Biochemist: Which surface does the binder cover on this target, the sulfur carrier protein ThiS from Rheinheimera?

Structural biologist: A stretch of strands with their adjoining loops and the edge of a helix, mixing hydrophobic and polar side chains. Every structure and binding effect we discuss is computed, not measured.

Biochemist: The target sequence is MSEKIDIYLNGDRLQVAVGIDLQQLQQQFAADQQVAIALNTEIMPRRCWPERVLQARDQVLIFNLVAGG

The starting antibody Fv is VH: QVQLVQSGGGVVQPRRSLRLSCAASGFTFNLMRMHWVRQAPGKGLEWVAVISGVGGDTYYADSVKGRFTVSRDNSKNTLYLQMNSLRAEDTSVYYCARVEPLNISPGEAVQVLDTWGQGTLVTVSS VL: QPVLTQPPSASGSPGQRVTISCSGSSSNFGSTDVNWYQQLPGTAPKLLIYSNNNRPSGVPDRFSGSKSGTSASLAISGLQSEDEAVYYCAADDESSPYIVVFGGGTKLTVL

Backbone model:
Amino acid sequence: MSEKIDIYLNGDRLQVAVGIDLQQLQQQFAADQQVAIALNTEIMPRRCWPERVLQARDQVLIFNLVAGG
Amino acid sequence: QVQLVQSGGGVVQPRRSLRLSCAASGFTFNLMRMHWVRQAPGKGLEWVAVISGVGGDTYYADSVKGRFTVSRDNSKNTLYLQMNSLRAEDTSVYYCARVEPLNISPGEAVQVLDTWGQGTLVTVSS
Amino acid sequence: QPVLTQPPSASGSPGQRVTISCSGSSSNFGSTDVNWYQQLPGTAPKLLIYSNNNRPSGVPDRFSGSKSGTSASLAISGLQSEDEAVYYCAADDESSPYIVVFGGGTKLTVL
Repeated sequence: MSEKIDIYLNGDRLQVAVGIDLQQLQQQFAADQQVAIALNTEIMPRRCWPERVLQARDQVLIFNLVAGG
Repeated sequence: QVQLVQSGGGVVQPRRSLRLSCAASGFTFNLMRMHWVRQAPGKGLEWVAVISGVGGDTYYADSVKGRFTVSRDNSKNTLYLQMNSLRAEDTSVYYCARVEPLNISPGEAVQVLDTWGQGTLVTVSS
Repeated sequence: QPVLTQPPSASGSPGQRVTISCSGSSSNFGSTDVNWYQQLPGTAPKLLIYSNNNRPSGVPDRFSGSKSGTSASLAISGLQSEDEAVYYCAADDESSPYIVVFGGGTKLTVL
């Protein structure tokens, strides 16, 4: 079985597989949404999401970009 | 625009049930911690229940534990409060509220209820 | 667990400065931040001050907050008639960070 780690997503504890990256997390929880991501207070550009592997206790904020009219 | 629109209130007899709805728009609902807060006529605010954004955890005030159930349907962007075995003291305006995610930090964080629904009156009367 | 204590009422004349206190009698509130909510007559509460002293967008700068130990204060300078409302302080319960505790509310009357 894959090992798991605890992270925080919008302040809620979430157990995820070791090795998960920000793109995978975004696809699981906010697919098809225009969002920004902060990791440990740093805004993460979209191009960096597939490269940033999460660690235990990482603080992830996913929040909407303003929807256009 | 972030918005919470409530429905489902009314007049109901004691020991009956009622389900309140809180429809969300303008944000990623499935990620947001949500609360129910009530206010008896002429009284102050009383916290009722919370449901986590992810993880499915729920917590209740002692006054409602075992009788009320908070739930969500993320496909409909809707928060619910199922109220069973209603009592006269449950008569209140019920508000749903969203926790602002940017102010959730370990240690010294406090839950910021940045958006509130308009309120739904529940009257429990025989 | 102890509740947050607020005076039940406060009053002031237009242009004056009014303060509303919020105190806890236990450690539940000494280790956490305090928010303030404004409830205008017949409406839902609205976030006024968060994390002791921060104003959300749209809240005038005549509203300010502070906290020292287990005591918090909301100040309203340049009081206006539209400030007539009930003001609630709130904090997270120390024993469970998911639980919110509200003060009893302070009804502000503008004379």

H: and L: mark its heavy and light chains, each numbered sequentially, and target residues have no prefix. What does round one, L:Y98H in CDR-L3, do?

Structural biologist: It is predicted to be neutral. The starting design has no reliable pose, and the histidine finds no lasting contact with the target. The start remains the baseline, our best design so far.

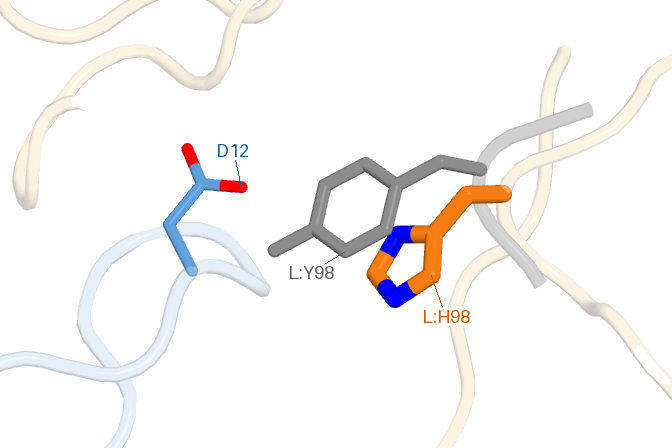
L:Y98H near target D12, with the old side chain gray, the new one orange and the target's residues blue. These views use one predicted model apiece and draw its polar contacts as dashes; the text follows the consensus of the predictions, so the two can differ.

Biochemist: Round two is H:I104V, in CDR-H3.

Structural biologist: Predicted affinity holds about level. The smaller valine rests against L61, but that hydrophobic contact brings no clear advantage, so the baseline stays.

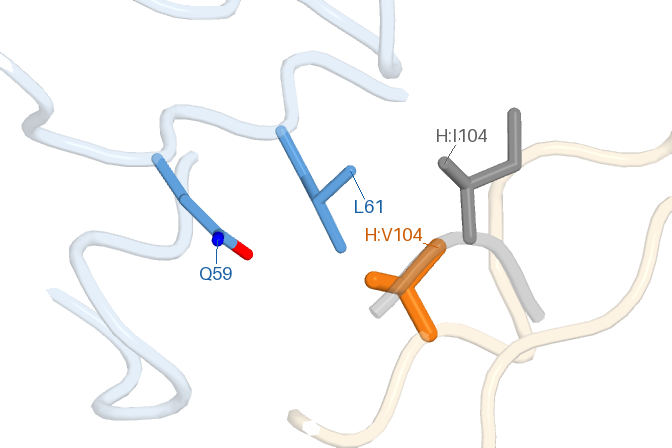
H:I104V beside target Q59 and L61, with the old binder laid onto the new pose.

Biochemist: What about H:G55E/P106D/L113A in round three?

Structural biologist: That is expected to hurt. It adds acidic groups to CDR-H2 and CDR-H3 and trims a leucine, but neither design docks convincingly, so contacts cannot explain the loss. We keep none of it.

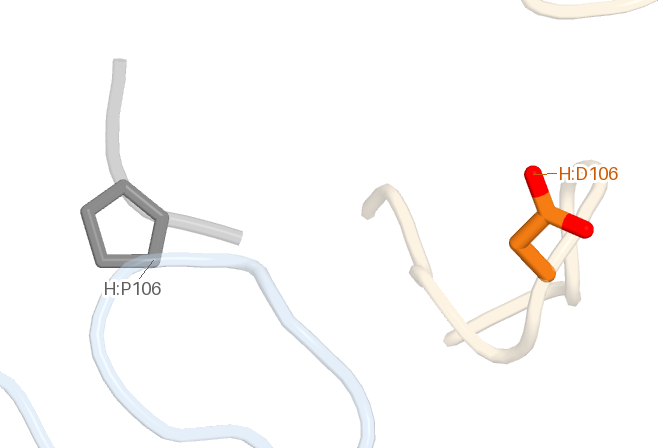
H:P106D, with the old binder laid onto the new pose and no target residue close enough to draw.

Biochemist: Round four pairs H:M32Y/G55T, in CDR-H1 and CDR-H2.

Structural biologist: Predicted affinity rises, and a defined pose appears. H:Y32 hydrogen-bonds to N64, using polar chemistry that methionine lacks, while H:T55 puts a small side chain against D12 where glycine had none. We cannot divide the credit, and both enter the baseline.

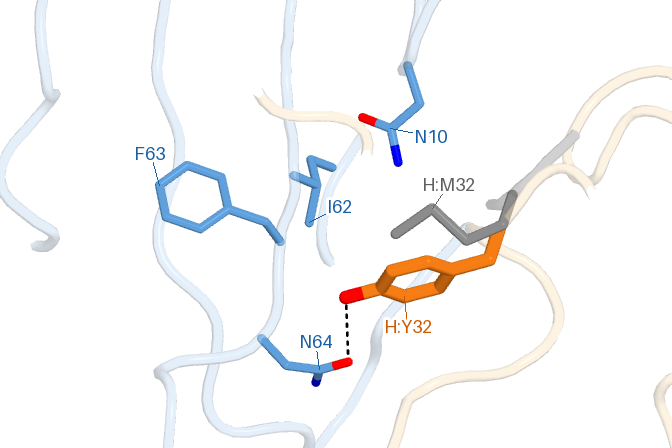
H:M32Y among target N10, I62, F63 and N64.

Biochemist: And round five, H:A109Y in CDR-H3?

Structural biologist: It is predicted to boost binding. The alanine had no stable contact, whereas the tyrosine reaches G11. H:L102 loses touch with F63, but the ring's longer reach apparently outweighs that. The edit is carried forward.

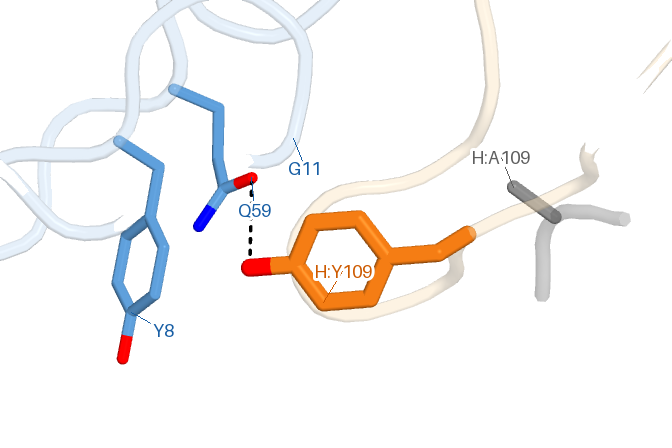
H:A109Y near target Y8, G11 and Q59, with the old binder laid onto the new pose.

Biochemist: Round six tries H:N30F/Y109L.

Structural biologist: Predicted affinity falls sharply, and the pose becomes uncertain. H:N30, in CDR-H1, was hydrogen-bonded to the backbone of F29, which a phenylalanine side chain cannot do, and the ring that lay on G11 is gone too. Either change could be responsible, and both are dropped.

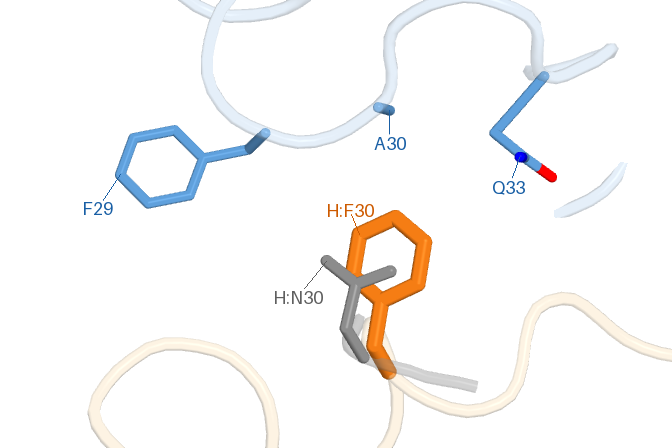
H:N30F beside target F29, A30 and Q33.

Biochemist: How does H:P101V, in CDR-H3, fare in round seven?

Structural biologist: The design is predicted to bind much more tightly. The proline sat against N10; the valine meets F63, and the pose shifts. H:Y32 now also touches F63, and H:Y109 leaves G11 for I43 and F63. Removing proline's backbone constraint may let these side chains gather around that hydrophobic ring. This is the new baseline.

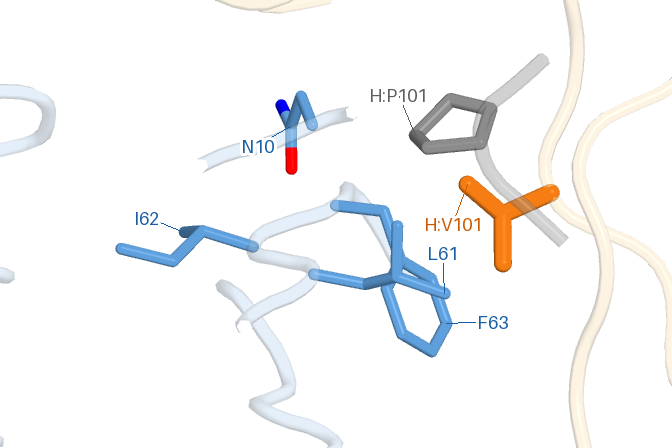
H:P101V with target N10, L61, I62 and F63.

Biochemist: Round eight is H:R33Y, in CDR-H1.

Structural biologist: It is predicted to be strongly deleterious. The arginine formed a salt bridge with D12, and with tyrosine no dependable pose remains. In this background, the charge pair seems to help hold the binder in place. The baseline keeps arginine.

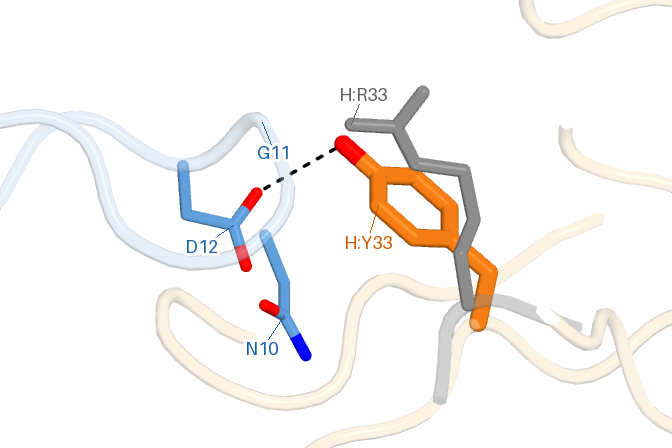
H:R33Y near target N10, G11 and D12.

Biochemist: Round nine makes L:Y98K.

Structural biologist: Little change in binding is predicted. The tyrosine hydrogen-bonded to D12 and the G11 backbone, while lysine only grazes them, and the H:V54 backbone loses its bond to D12. However, H:R33 gains a bond to the N10 backbone, and H:Y109 spreads onto A38 and L61. The gains and losses may cancel. The baseline is unchanged.

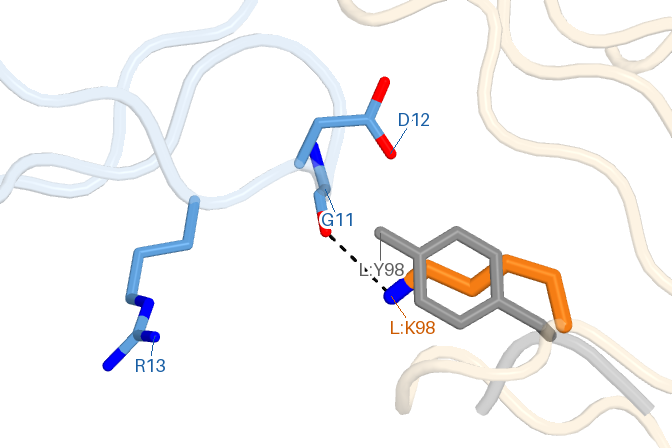
L:Y98K beside target G11, D12 and R13.

Biochemist: Round ten combines H:R33Y/L113I with L:Y98K.

Structural biologist: Together they are expected to help. H:Y33 replaces the salt bridge by lying against D12 and hydrogen-bonding to it, and L:K98 keeps the bond to the G11 backbone but not the one to D12. H:Y109 again extends to A38 and L61. H:Q111 trades its packing on N10 and L61 for a bond to the N10 backbone, while H:V54 loses its backbone bond to D12.

Biochemist: Why would that differ from round eight?

Structural biologist: Perhaps lysine restores positive charge near D12, or leaves room for the new ring. H:113, in CDR-H3, has no persistent target contact as either leucine or isoleucine, though an indirect effect is possible. The gain belongs to the combination, and all three edits join the baseline.

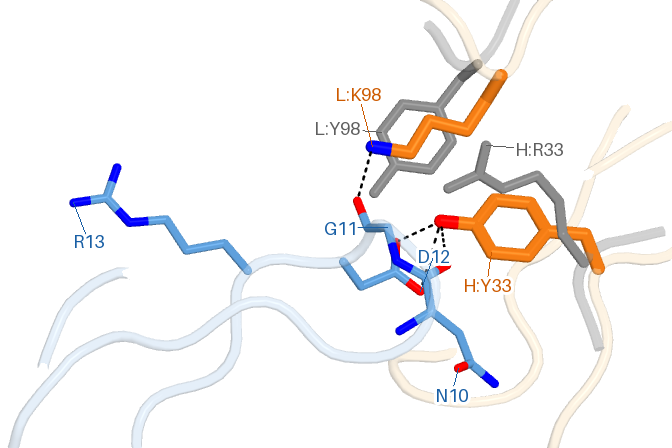
H:R33Y and L:Y98K around target N10, G11, D12 and R13.

Biochemist: What happens with H:T55Y in round eleven?

Structural biologist: It is predicted to diminish binding greatly. Threonine sat against D12; tyrosine reaches R13 and L14 and bonds to the Q15 backbone, and H:V54 regains its bond to D12. But H:L31 comes off F29, H:Y32 stops packing against N64, and H:Q111 loses its bond to N10. The large ring probably wins its local contacts by unseating the rest of the interface. Threonine stays.

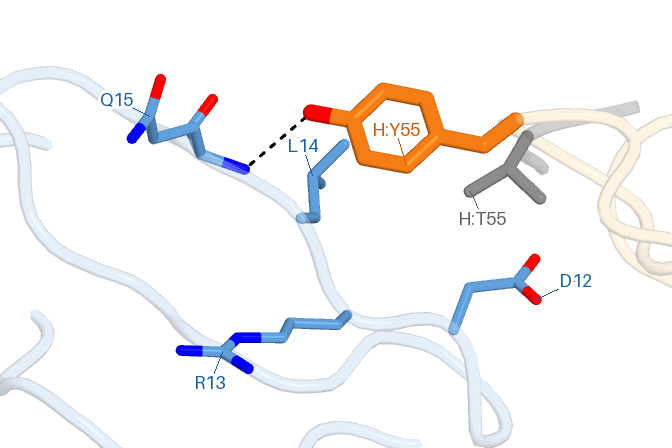
H:T55Y alongside target D12, R13, L14 and Q15.

Biochemist: Round twelve is H:Y32G/Y33R/T55R.

Structural biologist: A steep fall in affinity is predicted. Glycine gives up everything H:Y32 did at F63 and N64, the restored H:R33 fails to engage D12, and H:L31 loses its backbone bond to N10. H:R55 still touches D12 and bonds to it through its own backbone, but forms no salt bridge. New contacts from H:T28, H:L31 and H:V54 evidently do not compensate, so the set is discarded.

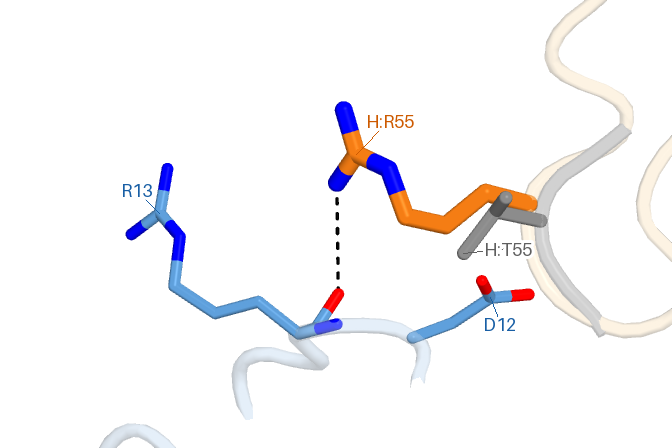
H:T55R next to target D12 and R13.

Biochemist: And H:Y32G on its own, in round thirteen?

Structural biologist: That too is expected to hurt badly. The packing against F63 and N64 disappears, along with the hydrogen bonds to N64's side chain and backbone. H:L31 and L:K98 also lose their bonds to N10 and G11, suggesting that this tyrosine steadies the wider interface. Its removal could account for round twelve without blaming the arginines. It stays in the baseline.

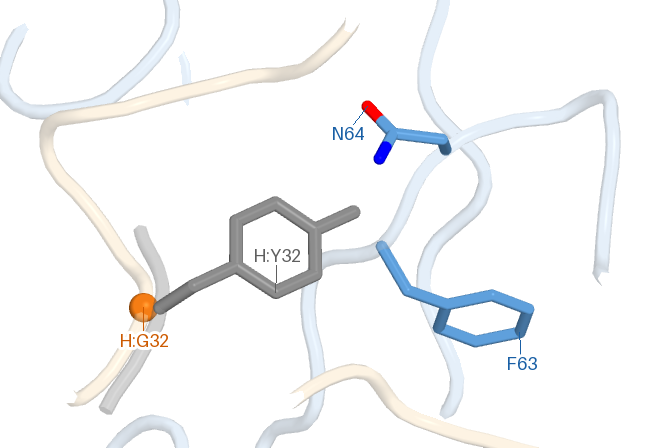
H:Y32G opposite target F63 and N64.

Biochemist: Round fourteen brings H:T28Q/L31V, both in CDR-H1.

Structural biologist: This design is predicted to bind far more weakly. Glutamine keeps the backbone bond to N64 and touches A30, but loses threonine's side-chain bonds to Q33 and N64. Valine retains the contacts with N10 and F29 but falls short of I62, and H:Y32 no longer packs against N64. Side-chain length appears to matter here, though we cannot separate the edits. Neither is kept.

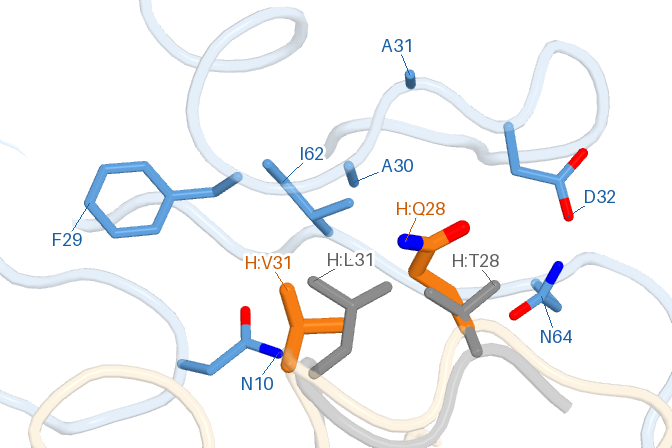
H:T28Q/L31V with target N10, F29, A30, A31, D32, I62 and N64.

Biochemist: What of round fifteen, H:Y33I/S52I/T55F?

Structural biologist: Predicted affinity falls a long way, and the pose is no longer trustworthy. H:Y33 and the CDR-H2 residue H:S52 both hydrogen-bonded to D12, with H:T55 alongside. Replacing all those hydroxyl-bearing side chains with hydrocarbon plausibly leaves the carboxylate short of partners, and the phenylalanine may add crowding. The baseline stands.

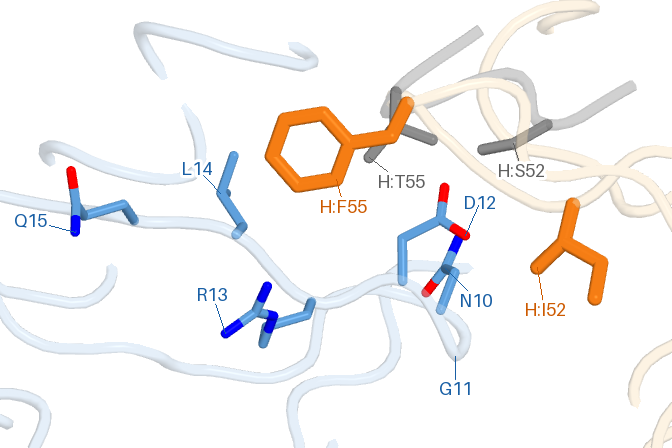
H:S52I/T55F facing target N10, G11, D12, R13, L14 and Q15.

Biochemist: Round sixteen is H:Y32F.

Structural biologist: It is predicted to be highly deleterious. The ring still lies against F63 and N64, but the hydrogen bonds to N64 vanish, as does the bond from L:K98 to G11. Since only the hydroxyl was removed, ring packing alone seems insufficient. We retain tyrosine.

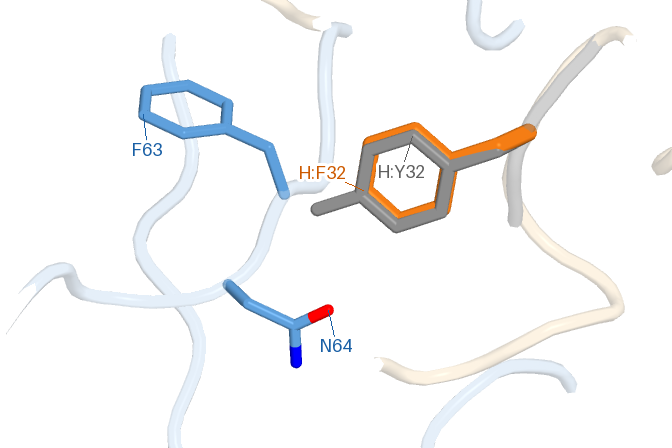
H:Y32F against target F63 and N64.

Biochemist: Which design comes out best overall?

Structural biologist: The round ten design, carrying H:M32Y/R33Y/G55T/P101V/A109Y/L113I and L:Y98K. It has a confidently modelled interface and is predicted to bind far more tightly than the start. Its sequence is VH: QVQLVQSGGGVVQPRRSLRLSCAASGFTFNLYYMHWVRQAPGKGLEWVAVISGVTGDTYYADSVKGRFTVSRDNSKNTLYLQMNSLRAEDTSVYYCARVEVLNISPGEYVQVIDTWGQGTLVTVSS VL: QPVLTQPPSASGSPGQRVTISCSGSSSNFGSTDVNWYQQLPGTAPKLLIYSNNNRPSGVPDRFSGSKSGTSASLAISGLQSEDEAVYYCAADDESSPKIVVFGGGTKLTVL

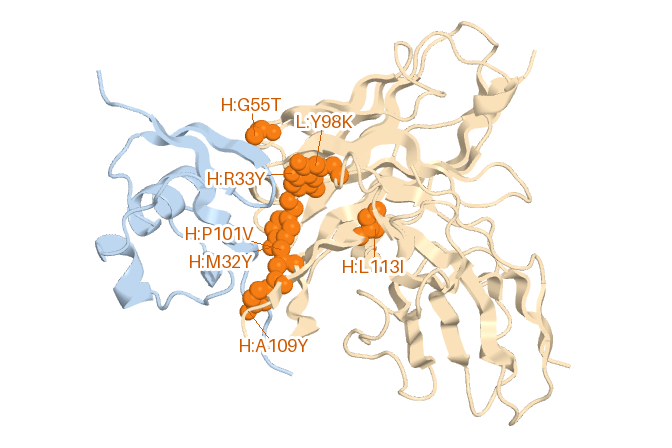
The whole final complex, with the target pale blue, the binder pale orange and side chains that differ from the start as orange spheres.

Biochemist: So what does this target want from a binder?

Structural biologist: The predictions favor hydrophobic cover around F63, from valine at H:101 and tyrosines at H:32 and H:109, the latter also spanning A38, I43 and L61. H:32 needs its hydroxyl as well, for N64. Nearby, they favor keeping the short polar H:T28 at Q33 and N64, H:N30 at the F29 backbone, and H:L31 across F29 and I62, although these were only edited in combinations. H:V54, never edited, covers L9, L14 and F29.

Around D12 they favor polar partners: H:S52, a compact H:T55, and H:Y33 when accompanied by L:K98 and H:I113. L:K98 and H:Q111 bond to the neighboring backbone at G11 and N10. The predictions argue against bulky rings at H:55, an all-hydrocarbon surround for D12, removing the ring or hydroxyl of H:Y32, and exchanging arginine for tyrosine at H:33 in isolation.